# Nanobody variants against a VapC PIN domain ribonuclease

Target, a VapC toxin family PIN domain ribonuclease from Pseudomonadota: MAFVVDNSVVVGWHLSSQTTAYSDSVLKAMVTNTAHVPGLWVLEFSNVMRKALLAKKITQSRCQEIFLMQKSLALSVHPDVSDPAENLALAMRYQLSSYDAAYLELAMRLHLPVATSDGALRDASVAAGVGVFTPK

Starting nanobody (VHH): QVQLQESGGGLVQAGGSLRLSCAASGSLSSILFIGWYRQAPGKQRELVAHSNTNGNTIYADSVKGRFTISRDNAKNTVYLQMNSLKPEDTAVYYCNAILQSSRGVLEGYWGQGTQVTVSS

Predicted starting complex, target first:
Amino acid sequence: MAFVVDNSVVVGWHLSSQTTAYSDSVLKAMVTNTAHVPGLWVLEFSNVMRKALLAKKITQSRCQEIFLMQKSLALSVHPDVSDPAENLALAMRYQLSSYDAAYLELAMRLHLPVATSDGALRDASVAAGVGVFTPK
Amino acid sequence: QVQLQESGGGLVQAGGSLRLSCAASGSLSSILFIGWYRQAPGKQRELVAHSNTNGNTIYADSVKGRFTISRDNAKNTVYLQMNSLKPEDTAVYYCNAILQSSRGVLEGYWGQGTQVTVSS
Repeated sequence: MAFVVDNSVVVGWHLSSQTTAYSDSVLKAMVTNTAHVPGLWVLEFSNVMRKALLAKKITQSRCQEIFLMQKSLALSVHPDVSDPAENLALAMRYQLSSYDAAYLELAMRLHLPVATSDGALRDASVAAGVGVFTPK
Repeated sequence: QVQLQESGGGLVQAGGSLRLSCAASGSLSSILFIGWYRQAPGKQRELVAHSNTNGNTIYADSVKGRFTISRDNAKNTVYLQMNSLKPEDTAVYYCNAILQSSRGVLEGYWGQGTQVTVSS
């Protein structure tokens, strides 16, 4: 099975202050599922790690371990294909930020549900017909 | 608390084969992924092969078709069969287990490493 995963869910796998029951359940689903992210995820995840380092929430050695573990999770990173006008149109259509619209676009292109706990992206995923990933 | 012990490294000529073993002990039920990384002198540690608890595997592109990861669950041991070895495979090979802690975050555990040297 496969799904597109929101960055905040991935962050919950590494930063205990951001772990939720949902992120925990999605992580357990990784043993039977393939997770996909848009290209912008690289910047989003890196920036969360940067902020965590500056706030001293993680050490540099913990950050290095997180990046090594990410290799083992084998998230499939897809190039972003929308030009700015296409991204804006999707964001306006589904009442999303431009960043969330990139996740929705990937889910629509791959015909996959979205793993997210963000209300706007959840609602958009249902409205767009891709649905929300529900771990068992 | 997982302890990992690698064995099977050594010196081998290019084109040769080696089989690495990693014996796992401790709290094994929380392991999500187990497998192998390697680190050549002056380089960053890189993924070689990992297996999840369902036996699904991932391989680095540089080793696909040459290396095979396998598990013996009765012995709590994971193996790396390395065939068609090349000098660029020379590295310290580390067993790695990735666990989900009670707080729901990922934690990594490492063995001491075993040296593999491939001569030309």

The site was mostly helical, with the target's hydrophobic W13, L27, V31, L68, M69 and L73 accompanied by charged D24, R62 and E65. The binder's CDR3 placed L106 against target W13, L27, M69 and L73, while CDR1 touched target L27 and L73. CDR2 met target V31, S72 and A74, and the binder's framework residues Y37 and W110 covered target L68.

All structures and binding outcomes here were computed, not measured. Numbering is sequential along each chain and follows no antibody scheme.

## H50->N + T53->S + E107->R

Predicted binding under H50->N + T53->S + E107->R was preserved. In CDR2, N50 added hydrogen bonds to target S72, which histidine had only rested against, and position 53 still grazed target V31. In CDR3, R107 brought a like charge near target R62. These effects may have cancelled, and the changes were not kept.

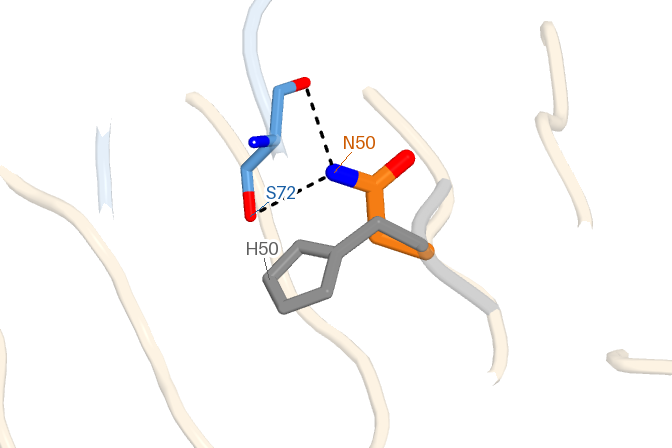
H50->N beside target S72, with the old side chain gray, the new one orange and target residues blue. Throughout, dashed lines are the polar contacts of just the one model drawn; the text follows the consensus of the predictions, so the two can differ.

## F33->Q + N54->T + L106->Y

Consider F33->Q + N54->T + L106->Y, which greatly worsened predicted binding. The variant could not be placed reliably on the target. Binder F33 and L106 had both touched target L73, whereas N54 had been peripheral. Lost hydrophobic contact or crowding by tyrosine was plausible, but neither was isolated.

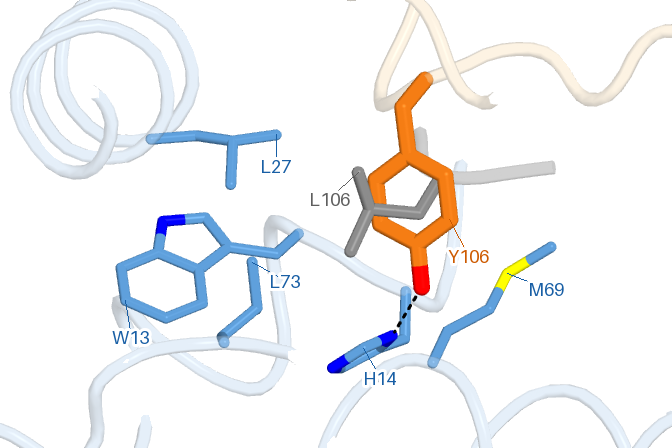
L106->Y with target W13, H14, L27, M69 and L73.

## N52->E + N56->W + I58->Y

N52->E + N56->W + I58->Y within CDR2 strongly disfavored modelled binding. W56 reached target T32 and Y58 stayed on target A74, but E52 lost asparagine's hydrogen bond to the target's V31 backbone. Packing of binder L47 against target K71, and of binder L106 against target W13, also disappeared. These losses probably outweighed the new contact.

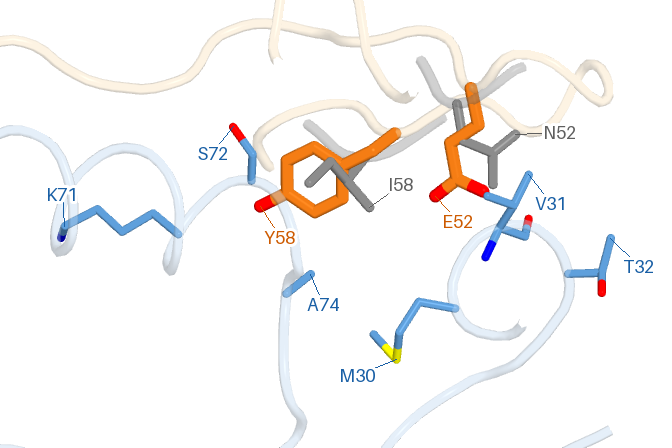
N52->E + I58->Y with target V31, T32, K71, S72 and A74.

## F33->N + I98->M + Q100->E

When it came to F33->N + I98->M + Q100->E, computed binding got much worse, and no dependable complex emerged. Previously, F33 had touched target L73, I98 had touched target M69, and Q100 had hydrogen-bonded to target D24. Glutamate could have repelled that aspartate, although the other changes may also have mattered.

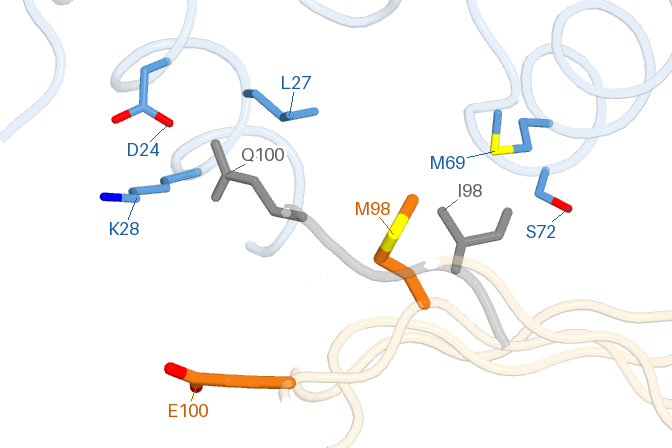
Q100->E + I98->M laid onto the earlier design's pose, with target D24, L27, K28, M69 and S72.

## L32->Y + I98->R + V105->T

The binder was modified through L32->Y + I98->R + V105->T, and its predicted affinity fell sharply. The new contacts were uncertain. The old side chains had all been aliphatic: L32 against target L27, I98 against target M69, and V105 against target W13, H14 and S16. Polar or charged groups may have suited these surfaces poorly.

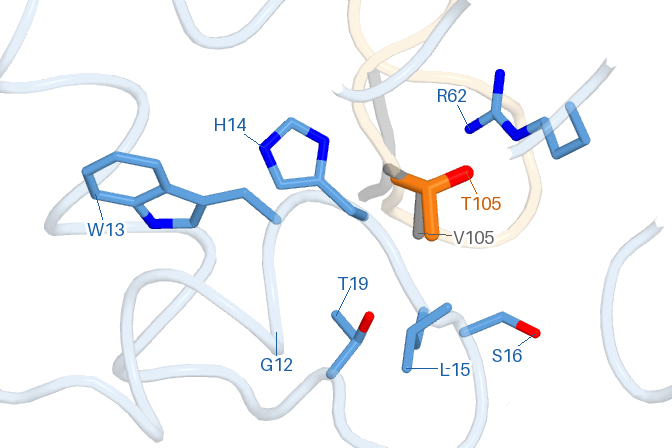
V105->T with target W13, H14, L15 and S16.

## L106->V + E107->D + G108->L

L106->V + E107->D + G108->L made the nanobody bind far worse in the prediction, even though D107 gained a salt bridge to target R62. The shorter V106 kept its backbone hydrogen bonds but exchanged packing against target W13 and L73 for H14. L108 leaned on target E65 and M69 without glycine's backbone hydrogen bond to E65. Either loss could have contributed.

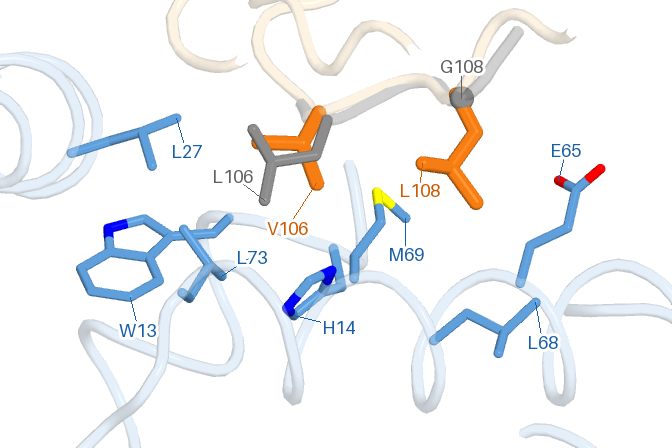
L106->V + G108->L with target W13, H14, L27, E65, M69 and L73.

## N56->I

Under N56->I, expected binding was about the same. Asparagine at this CDR2 position had only brushed target V31, while isoleucine settled against target T32. That contact alone apparently added little, and the starting nanobody remained the best design so far.

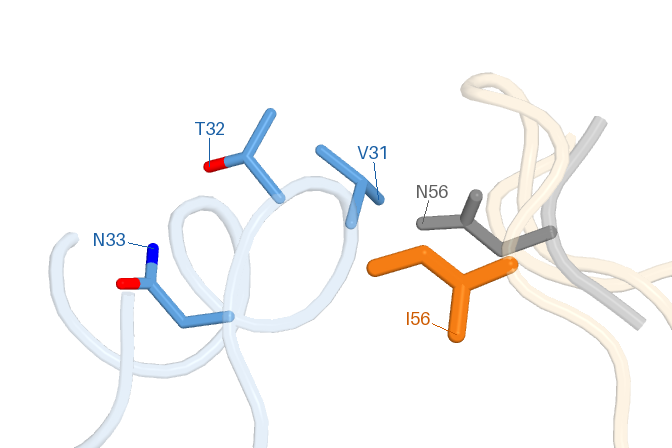
N56->I with target V31, T32 and N33.

## I58->V + N96->F + L106->T

Consider I58->V + N96->F + L106->T, which worsened modelled binding. V58 still touched target A74, and position 96 still hardly reached target S72. T106 added hydrogen bonds to target W13, H14 and R62 but lost target L73. Elsewhere, binder F33 gained target M30 and binder L47 left target K71. The new bonds may not have repaid the cost of burying a hydroxyl in place of leucine.

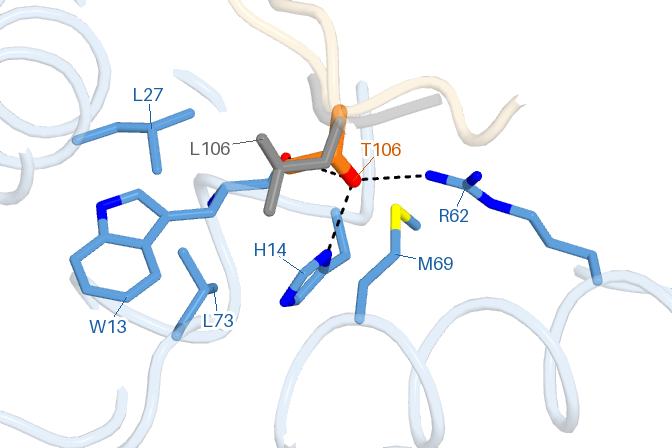
L106->T with target W13, H14, L27, R62, M69 and L73.

## N52->D

N52->D within CDR2 strongly disfavored predicted binding. Aspartate still touched target V31 but lost the hydrogen bond to its backbone. It resembles asparagine in size while lacking the amide donor, which suggested that the donor mattered. Binder F33 also gained contact with target V31, and binder L47 lost target K71.

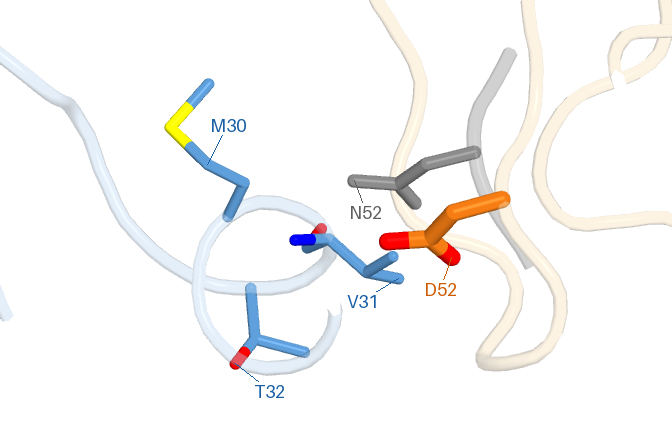
N52->D with target M30, V31 and T32.

## R103->Y

When it came to R103->Y, computed binding stayed about where it was. Both side chains only skimmed target T19, so this CDR3 position seemed to contribute little. The change was not carried forward.

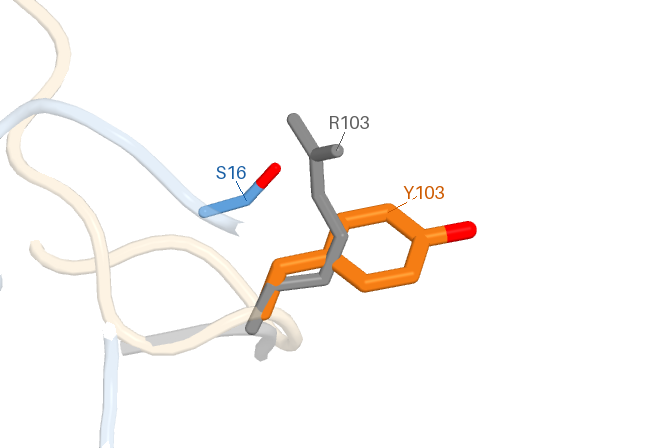
R103->Y with target S16.

## L106->Y + E107->D + G108->D

With the binder modified through L106->Y + E107->D + G108->D, expected affinity fell steeply, and no trustworthy binding arrangement was found. Tyrosine may have overfilled leucine's place among target W13, L27, M69 and L73. Aspartate at 108 may also have repelled target E65, which the glycine backbone had hydrogen-bonded to.

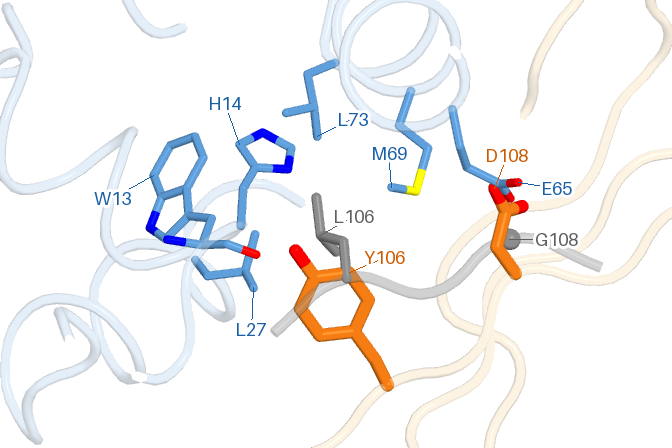
L106->Y + G108->D laid onto the earlier design's pose, with target W13, L27, E65, M69 and L73.

## G108->S

G108->S made the nanobody a better predicted binder. Glycine had offered only a backbone hydrogen bond to target E65, whereas serine lay against target E65 and M69. A small side chain probably filled spare room beside that helix. This variant became the best design so far.

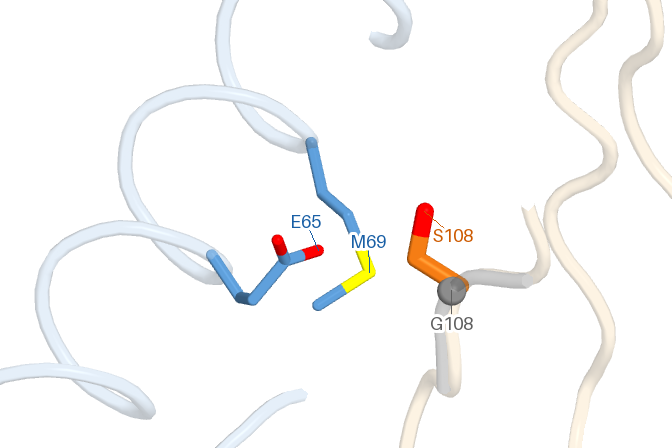
G108->S with target E65 and M69.

## N52->S + T53->V + N56->I

Under N52->S + T53->V + N56->I, added to the S108 design, modelled binding improved. S52 kept the hydrogen bond to the target's V31 backbone, V53 made fuller contact with that valine, and I56 met target T32. Binder F33 and N54 also gained packing against target M30 and T32, respectively.

CDR2 seemed to fit more closely. N56->I alone had been neutral in the starting design, and no single change could be credited. All three were carried forward in the new best design so far.

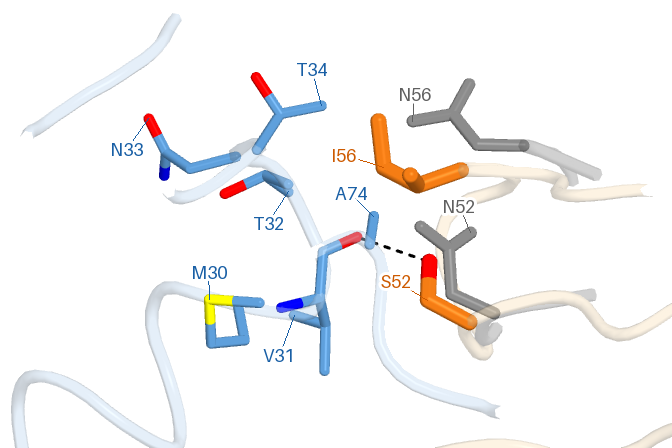
N52->S + N56->I with target M30, V31, T32 and N33.

## L106->H

Consider L106->H, which greatly worsened computed binding relative to the best design so far and left the binder's placement unresolved. Leucine had nestled against target W13, L27 and M69. A flat, polar imidazole presumably matched that hydrophobic patch badly, and here the loss could be traced to position 106 alone.

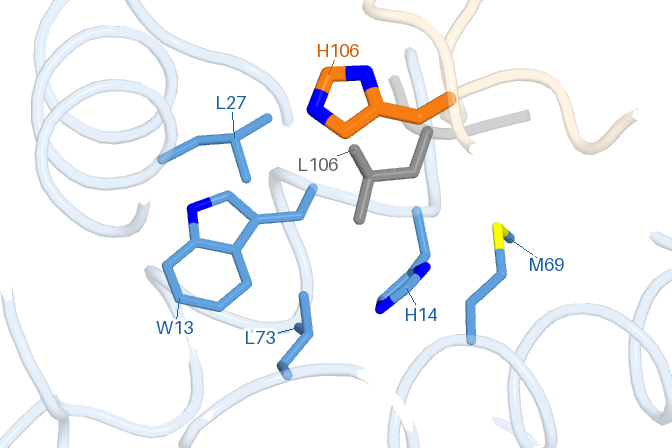
L106->H laid onto the earlier design's pose, with target W13, H14, L27, M69 and L73.

## S108->K

S108->K within CDR3 heavily disfavored predicted binding. Lysine still touched target M69 but lost both the packing and the backbone hydrogen bond that serine made with target E65 in the best design so far. No salt bridge replaced them, although binder I56 gained contact with target N33. Lysine was probably too long for this spot, and S108 was retained.

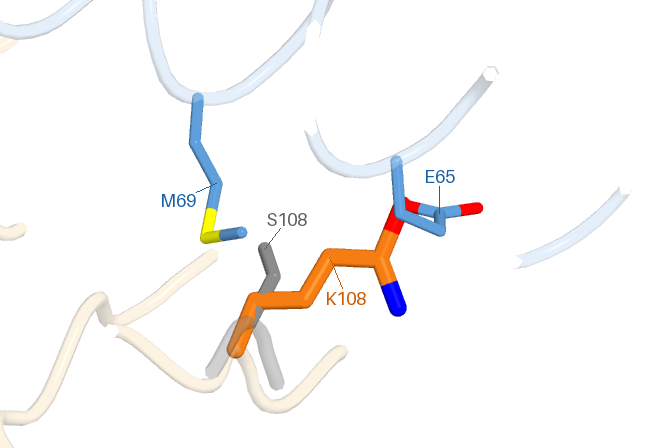
S108->K with target E65 and M69.

## N52->S + T53->V + N56->I + G108->S

The best design overall carried these four changes and was predicted to bind far better than the starting nanobody, with a confidently modelled interface.

Final sequence: QVQLQESGGGLVQAGGSLRLSCAASGSLSSILFIGWYRQAPGKQRELVAHSSVNGITIYADSVKGRFTISRDNAKNTVYLQMNSLKPEDTAVYYCNAILQSSRGVLESYWGQGTQVTVSS

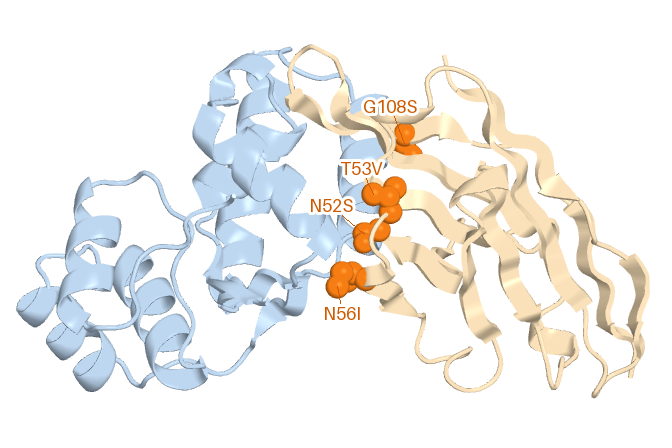
The whole final complex, with the target pale blue, the binder pale orange and the side chains that differ from the start as orange spheres.

## What this target wants from a binder

The predictions favored a CDR3 anchored by leucine at 106, with its side chain against target W13, L27 and M69 and its backbone hydrogen-bonded to target W13 and R62. Histidine there fared far worse alone, and every combination containing tyrosine, valine or threonine also lost ground. At binder position 108, beside target E65 and M69, they favored serine over glycine. Lysine was disfavored, as were combinations containing leucine or aspartate.

In CDR2, they favored a small hydrogen-bond donor at 52, serine or asparagine, facing the target's V31 backbone. Serine did well together with aliphatic side chains at 53 and 56 over target V31 and T32.

The best design also retained hydrophobic L32, F33, I98 and V105, and neutral Q100 beside target D24, though these were only changed in combinations. Its framework Y37 and W110 stayed on target L68 and were never varied. Overall, the predictions argued against an acid at binder position 52, a long side chain at 108, and giving up hydrophobic fit at 106 for extra polar contacts.